Client: The target is an intracellular protease of the PfpI family from Methanosarcina barkeri.

Target sequence: MLQLVVHDFTTLNTYIELPGHRIPVDVSMSDVKAKDYAGLVVPGGRAPEYIRLYDETIKLVQDFFAAGKPVAVICHGLQLLAAAKVLEGYKVTSYPACAPECRLAGADWQSESVIIDKNLVTAQAWPNYPAWLRAFVELLGASISI

Starting binder: GFRETITFDDDDDDDDDDTVTIEIESDGDDDDGPALVRIKLGNGPAILIIAADKETGKLLALLLAAILLQ

In silico complex, binder last:
Amino acid sequence: MLQLVVHDFTTLNTYIELPGHRIPVDVSMSDVKAKDYAGLVVPGGRAPEYIRLYDETIKLVQDFFAAGKPVAVICHGLQLLAAAKVLEGYKVTSYPACAPECRLAGADWQSESVIIDKNLVTAQAWPNYPAWLRAFVELLGASISI
Amino acid sequence: GFRETITFDDDDDDDDDDTVTIEIESDGDDDDGPALVRIKLGNGPAILIIAADKETGKLLALLLAAILLQ
């Protein structure tokens, strides 16, 4: 009998009806290909400091930028993009302490809460989540006027 | 590792255009490691989140789903 291990939904309005359930799987970055996705989101926290050390993650980010696909990055997530060397010529923001790293990677770092430049949306911190994600959704629909 | 799936559907209609699926892949029960989160709207291509941890990935996926469904 399969049981739900995680109680993980919250109120979304009229149509929330399915609980989450867990199925064991293997997780591998080498199986993740940019061609299979329309966009990429890189949150902050400690993961960017850690995952930027893996060549597979660096290549994945580079492939999204090479394809011109929408990328949303926030807070410390800019550390991954700087390591991937994809920031040259981009206007960006980030967690403020990452500004020197962004500049060393060739970005024009600005102290704004959310910045949209070409395929990239950047934001400083989690209070910016709504504006940041709305901007990202607009980029996803770039071939169709909003 | 583990995969969690959350599906939002508007009724018994099997019109895939209204379905949002969130898949969360993580390494075990530990929330310290990274998680891959996929959000698929209908039959369209998925959006990938490379999350710091399972909880952050889930939060962002739910917020993004809320925006996509409005």
């Amino acid at each position: 009998m399969l049981q739900l291990v995680v109680h993980d939904f919250t109120t979304l309005n009229t149509y929330i009806e399915l609980p989450g359930h867990r199925i064991p799987v293997d997780v591998s970055m080498s199986d993740v290909k940019a061609k299979d996705y329309a966009g990429l989101v890189v949150p902050g926290g400690r993961a960017p400091e850690y995952i930027r050390l893996y060549d597979e993650t660096i290549k994945l980010v580079q492939d999204f930028f090479a394809a011109g696909k929408p990328v949303a990055v926030i807070c410390h997530g800019l550390q991954l993009l700087a390591a991937a060397k994809v920031l040259e010529g981009y206007k960006v923001t980030s967690y403020p302490a990452c500004a020197p790293e962004c500049r060393l990677a060739g970005a024009d770092w600005q102290s704004e809460s959310v910045i949209i430049d070409k395929n990239l949306v950047t934001a400083q911190a989690w209070p910016n989540y709504p504006a940041w994600l709305r901007a990202f959704v607009e980029l996803l629909g770039a071939s169709i006027s909003i | 590792g583990f995969r969690e799936t959350i599906t939002f559907d508007d009724d018994d209609d099997d019109d895939d255009d209204d379905t949002v699926t969130i898949e969360i892949e993580s390494d075990g029960d530990d929330d310290d490691g990274p998680a891959l989160v996929r959000i698929k709207l209908g039959n369209g291509p998925a959006i990938l989140i490379i999350a710091a941890d399972k909880e952050t990935g889930k939060l962002l996926a739910l917020l993004l789903a809320a925006i996509l469904l409005q």

Consultant: All structures and effects discussed here come from computation, not from experiment.

Client: If D11E goes into the binder, is the complex more or less stable?

Consultant: About equally stable, by prediction. Binder Asp11 lies in a loop with no lasting target contact, and the longer Glu, with the same charge, finds none either. The starting binder remains the parent sequence.

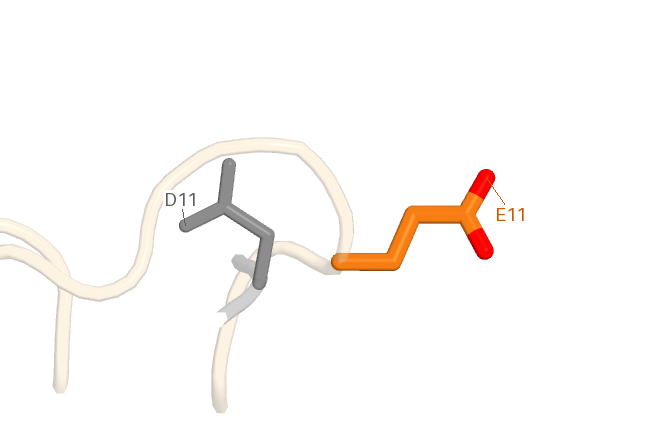
D11E, with no target residue near enough to draw; close-ups show the old side chain in gray, the new in orange and target residues in blue. The close-ups each come from a single predicted structure, whose polar contacts are dashed; only those that persist from model to model count as bonds in the text.

Client: What happens to affinity when L36I is introduced?

Consultant: Predicted affinity holds steady. On this binder strand, Leu36 and Ile36 both rest against target Met29, which seems content with either hydrophobic shape. Binder Leu48 also reaches target Phe64, without evident benefit. The substitution is not kept.

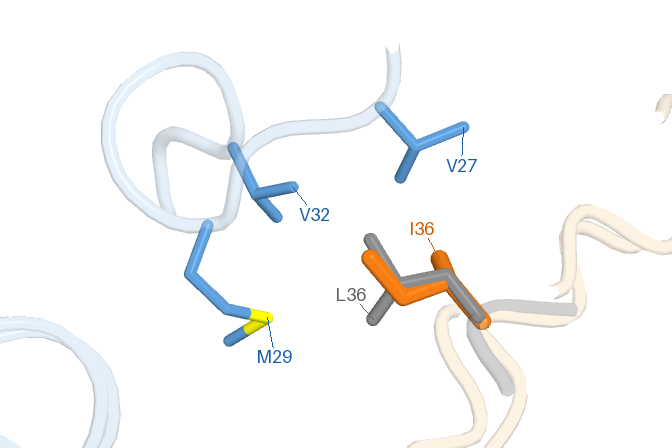
L36I with target Val27, Met29 and Val32.

Client: Is G1S+F2W bad news for binding?

Consultant: Neither good nor bad in the prediction. Binder Gly1 has a backbone hydrogen bond to target Val25, and Phe2, on the first strand, lies against target Arg22 and Pro24. Ser1 and Trp2 hold no steady contacts, so this end of the binder may contribute little. The parent sequence stays.

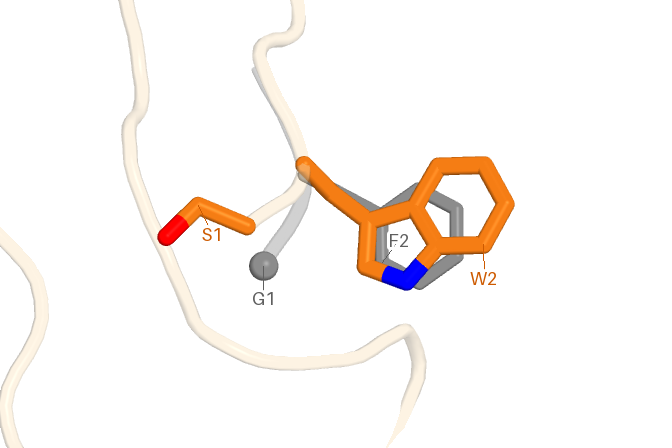
G1S+F2W, with the old binder laid onto the new pose and no target residue near enough to draw.

Client: Is binding preserved in the L60V variant?

Consultant: Preserved and improved, as modelled. Leu60, on the binder's helix, sits against target Pro43, Tyr129 and Trp132. Val keeps these partners and adds target Leu133, while binder Leu48 gains target Phe64. The shorter side chain probably lets the helix settle more snugly into this hydrophobic patch. This variant becomes the parent sequence.

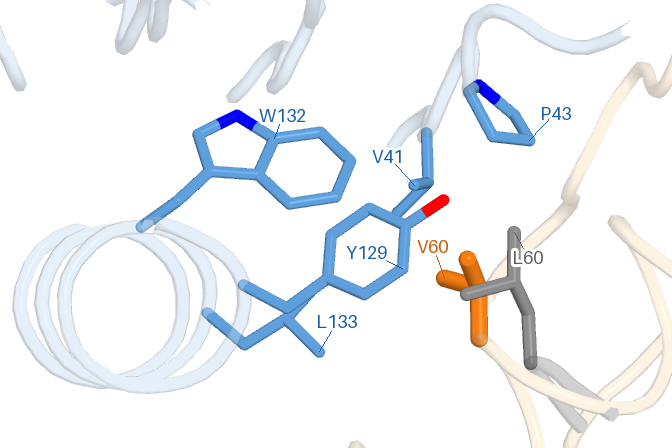
L60V with target Val41, Pro43, Tyr129, Trp132 and Leu133.

Client: How does the I49N variant fare against the parent sequence?

Consultant: It is predicted to fare far worse. Ile49 is on the binder's fourth strand, which pairs with a target strand, and its side chain meets target Val41 and Pro43. Asn touches both too, but the pose shifts: binder Val60 loses target Pro43 and Trp132, and binder Pro34 loses target Ile51. Placing a polar amide among nonpolar neighbours is the likely cost. Ile stays.

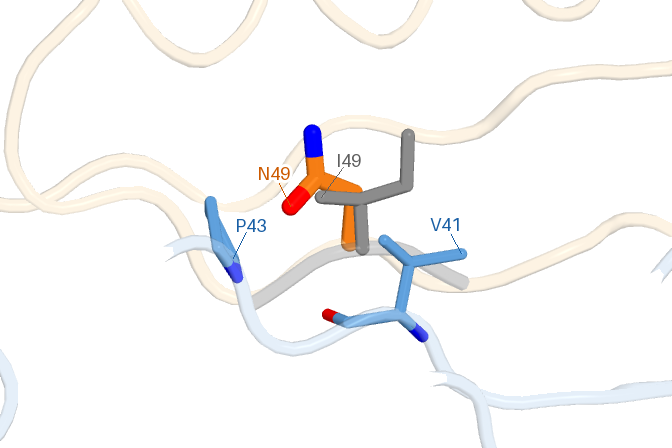
I49N with target Val41 and Pro43.

Client: Would D53Y be a step backward?

Consultant: Yes, predicted binding worsens sharply. Binder Asp53, in the loop before the helix, has no steady target contact here, yet with Tyr no reliable binding pose emerges. The contacts don't explain this. Perhaps the loop, close to target Gly45 and Arg46, needs a small or acidic residue. Asp stays.

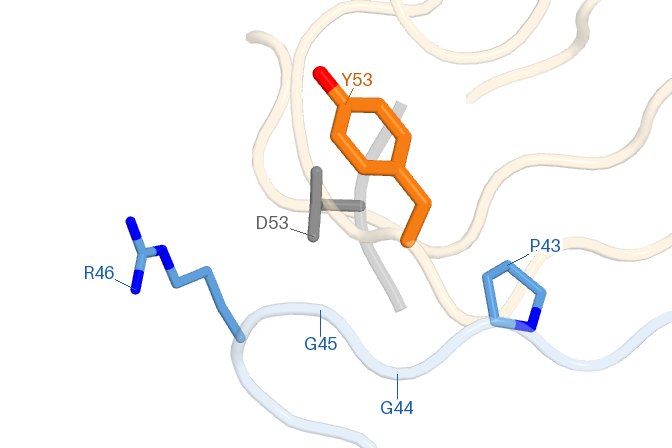
The D53Y variant laid onto the earlier design's pose, with target Pro43, Gly44, Gly45 and Arg46.

Client: With Q70K, is the complex more or less stable?

Consultant: Its computed stability is about the same. Gln70, the binder's last residue, has no persistent contact, while Lys brings a positive charge near target Arg134. A flexible, exposed chain end can probably accommodate that repulsion. The parent sequence is unchanged.

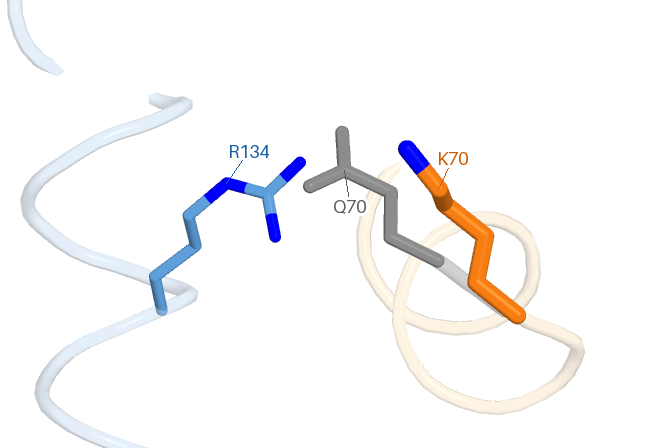
Q70K with target Arg134.

Client: What does P34W+I49F do to affinity?

Consultant: Predicted affinity falls steeply. In a binder loop, Trp34 keeps the contact Pro makes with target Ile51 and adds target Met29. On the strand, Phe49 keeps target Val41 but loses Pro43, and binder Ala52 parts from target Ala47. The ring at 49 may fit poorly, or the loop may miss its rigid proline; the effects cannot be separated. Neither is kept.

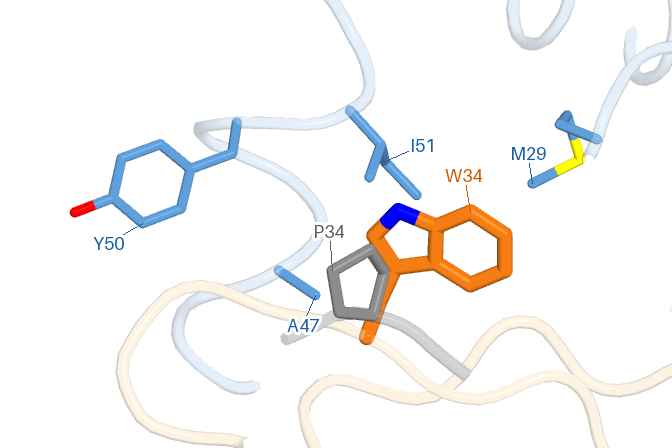
P34W, from the P34W+I49F variant, with target Met29, Ala47, Tyr50 and Ile51.

Client: Is A66W bad news for the binder?

Consultant: No, it is predicted to be neutral. Ala66, on the binder's helix, touches target Phe9, whereas Trp only grazes target Arg134. Binder Glu4 loses its salt bridge to target Arg22, binder Lys54 moves away from that same like-charged residue, and binder Pro34 loses target Ile51. These changes may be minor or offset each other. Ala stays.

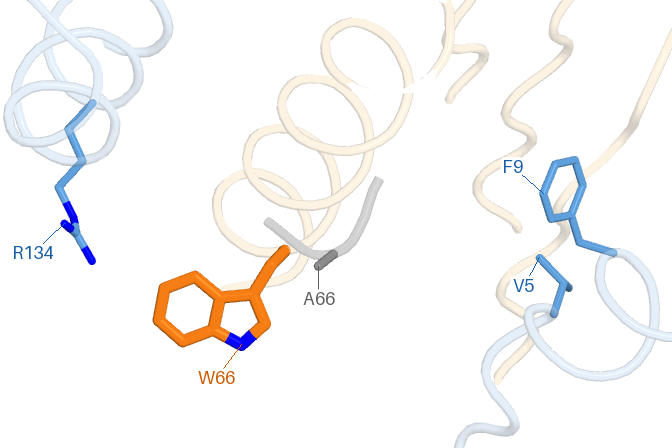
A66W with target Val5, Phe9 and Arg134.

Client: Does the T5V+E23D variant preserve binding?

Consultant: Yes, and the prediction improves. On the binder's first strand, Thr5 brushes target Pro19, and Val brushes Gly20 and His21 as well. On the second, neither Glu23 nor Asp23 holds a target contact. Binder Pro34 loses target Ile51. These contacts hardly explain the gain; Val suits strands and may steady the fold, but neither substitution can be credited alone. Both enter the parent sequence.

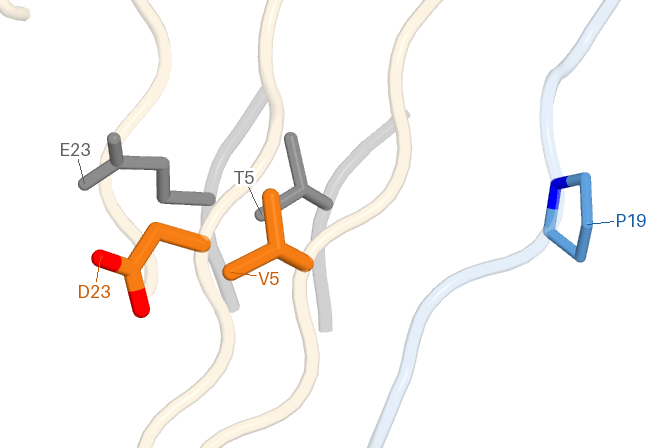
T5V+E23D with target Pro19.

Client: How does the I49V variant compare with this parent sequence?

Consultant: About equally, in the prediction. Val retains the packing of binder Ile49 against target Val41 and Pro43. The pose shifts, so binder Leu63 gains target Leu133, binder Val60 loses target Trp132, and the salt bridge from binder Asp32 to target Arg46 breaks. Unlike Asn, Val stays hydrophobic and branched near the backbone, which seems sufficient. Ile is retained.

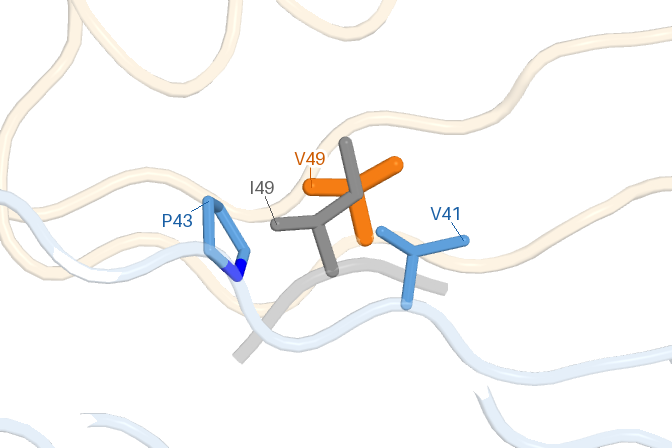
I49V with target Val41 and Pro43.

Client: Would I47V+I49F set the binder back?

Consultant: Yes, modelled binding is much worse. Both lie on the pairing strand and keep their partners: target Phe136 and Leu140 for binder position 47, target Val41 and Pro43 for 49. Binder Phe8 even gains target Leu4, so the contacts don't account for the drop. Phe49 also appears in the weak P34W+I49F variant, suggesting it is too bulky, though neither variant isolates it. The parent sequence stands.

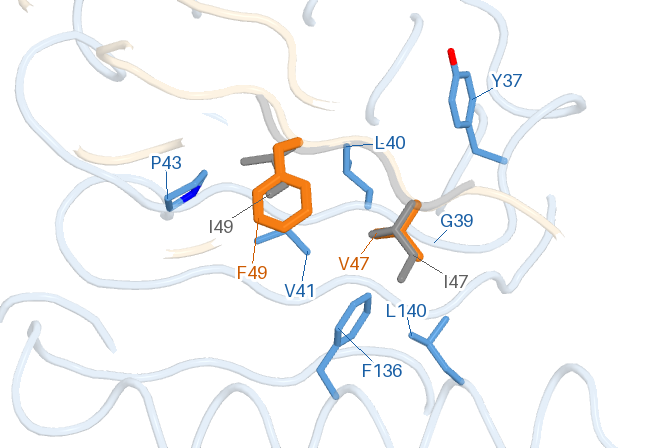
I47V+I49F with target residues including Val41, Pro43, Phe136 and Leu140.

Client: Does D53H+L64F make the complex more or less stable?

Consultant: Far less stable, by prediction. Binder Asp53 now skims target Gly45 and Arg46, while His skims Ala47 instead. On the helix, Phe64 extends Leu's contacts with target Leu133 and Phe136 to Val137 and Leu140. The pose moves: binder Ile47 gains target Ala38 and Gly39, but binder Ile67 loses target Val137 and the Asp32 salt bridge to target Arg46 goes. His53 echoes the trouble with Tyr53, though Phe64 may also crowd the helix. Neither is kept.

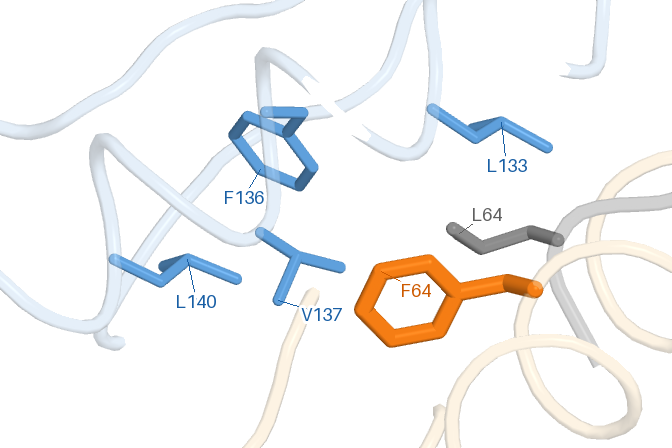
L64F, from the D53H+L64F variant, with target Leu133, Phe136, Val137 and Leu140.

Client: What happens to affinity with R3A+I49V?

Consultant: Predicted affinity drops a long way. Like Arg3 on the binder's first strand, Ala forms a backbone hydrogen bond with target Ile23 and touches Val25. Val49 still meets target Val41 and Pro43. Binder Pro34 regains target Ile51, and binder Val60 loses target Trp132. Since I49V alone is neutral, suspicion falls on R3A or the combination, but the contacts leave the cause unclear. Both are discarded.

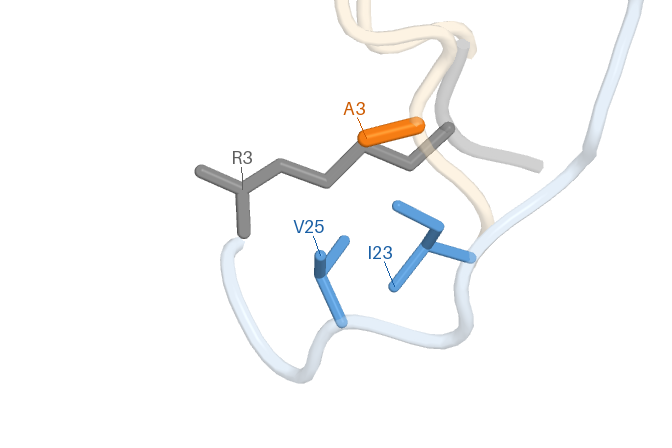
R3A, from the R3A+I49V variant, with target Ile23 and Val25.

Client: Is V60W bad news for binding?

Consultant: Yes, very bad news in the prediction. Trp keeps target Pro43, Tyr129 and Trp132 but loses Val's contact with Leu133. The pose shifts, separating binder Thr56 from target Pro43 and binder Asp32 from target Arg46. With Val ahead of Leu and Trp far behind, this pocket appears to have little room. Val stays.

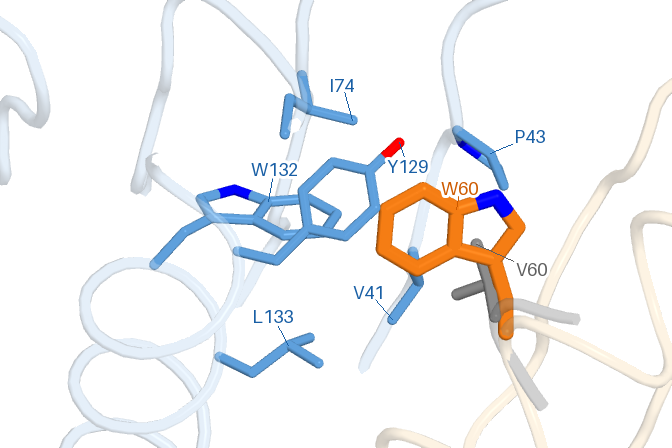
V60W with target residues including Pro43, Tyr129, Trp132 and Leu133.

Client: Is binding preserved with G1S alone?

Consultant: Preserved and improved, as computed. At the binder's tip, Gly's backbone hydrogen bond to target Val25 gives way to light contact between Ser and target Val25 and Val27. The pose shifts, and binder Arg3 leaves target Ile23 and Val25. These contacts offer no clear reason for the gain, and Ser1 brings none alongside F2W in the earlier background, so context may matter. G1S joins the parent sequence.

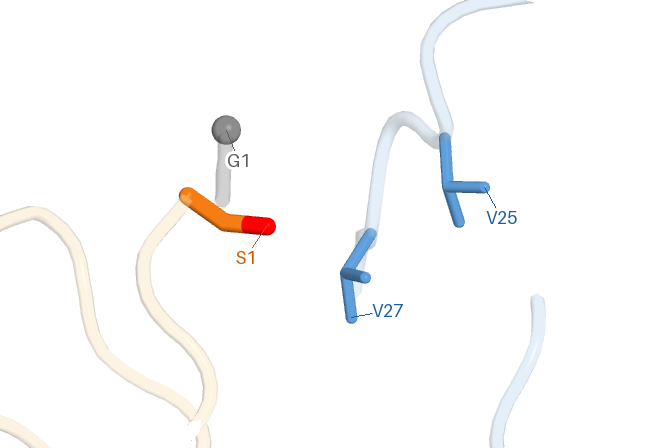
G1S with target Val25 and Val27.

Client: How does the A51R variant fare?

Consultant: Far worse, by prediction. Binder Ala51, at the end of the pairing strand, just touches target Pro43. Arg reaches instead to target Met29 and Ile51, and the pose shifts. Binder Ile50 gains target Val42 and binder Ala52 gains target Pro43, but binder Val60 loses Pro43. A long, charged side chain probably suits this nonpolar spot poorly. Ala stays.

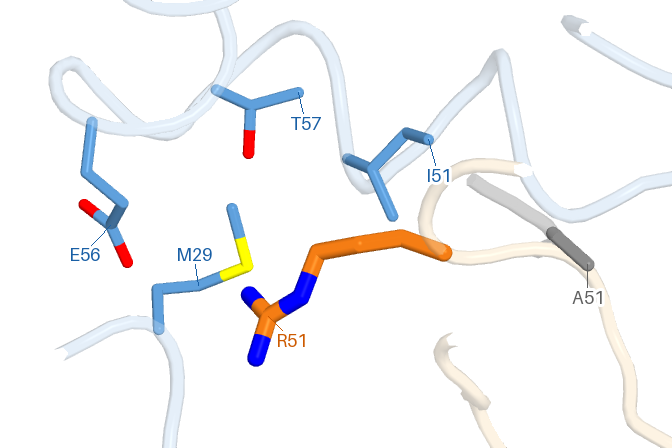
A51R, with the old binder laid onto the new pose, and target Met29, Ile51, Glu56 and Thr57.

Client: Which design is best overall?

Consultant: The one carrying G1S+T5V+E23D+L60V. It is predicted to bind far better than the starting binder, and its interface is modelled with confidence.

Final binder: SFREVITFDDDDDDDDDDTVTIDIESDGDDDDGPALVRIKLGNGPAILIIAADKETGKLVALLLAAILLQ

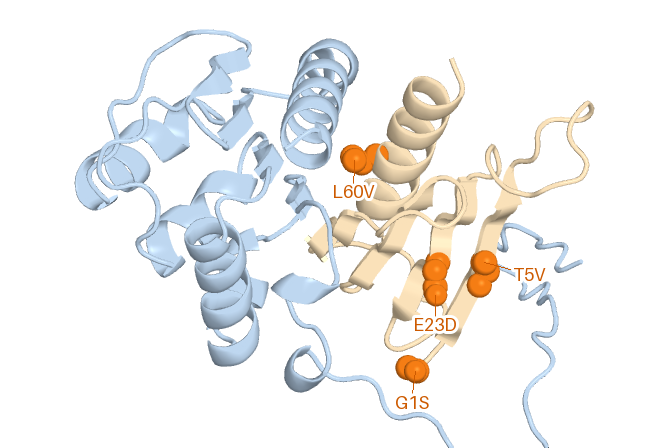
The final complex, with the target pale blue, the binder pale orange and side chains that differ from the start as orange spheres.

Client: What does this target want from a binder?

Consultant: The predictions favor a hydrophobic strand and helix working together. Binder residues 46 to 50 form backbone hydrogen bonds with target Ala38, Gly39 and Val41. Along that strand, Ile47 meets target Phe136 and Leu140, Leu48 meets target Tyr37, Leu40 and Phe64, and Ile50 meets target Leu40 and Thr57. Position 49, against target Val41 and Pro43, is best served by Ile or Val, and position 51 by small Ala rather than Arg.

On the binder's helix, they favor compact Val60 among target Pro43, Tyr129, Trp132 and Leu133. Leu59, Leu63, Leu64, Ile67 and Leu68 supply aliphatic cover for the target surface from Tyr129 to Val137. Around the rim, binder Asp32 and Asp53 engage target Arg46, binder Arg38 hydrogen-bonds to target Tyr37, and binder Gln70 to target Arg134. Binder positions 11, 36, 66 and 70 tolerate the substitutions tried.

The predictions argue against Asn49, Arg51, Tyr53 and Trp60 in the binder and, less certainly because they come in pairs, Phe49, His53, Phe64 and Ala3. They favor side chains that fit the space over larger ones that merely touch more of the target.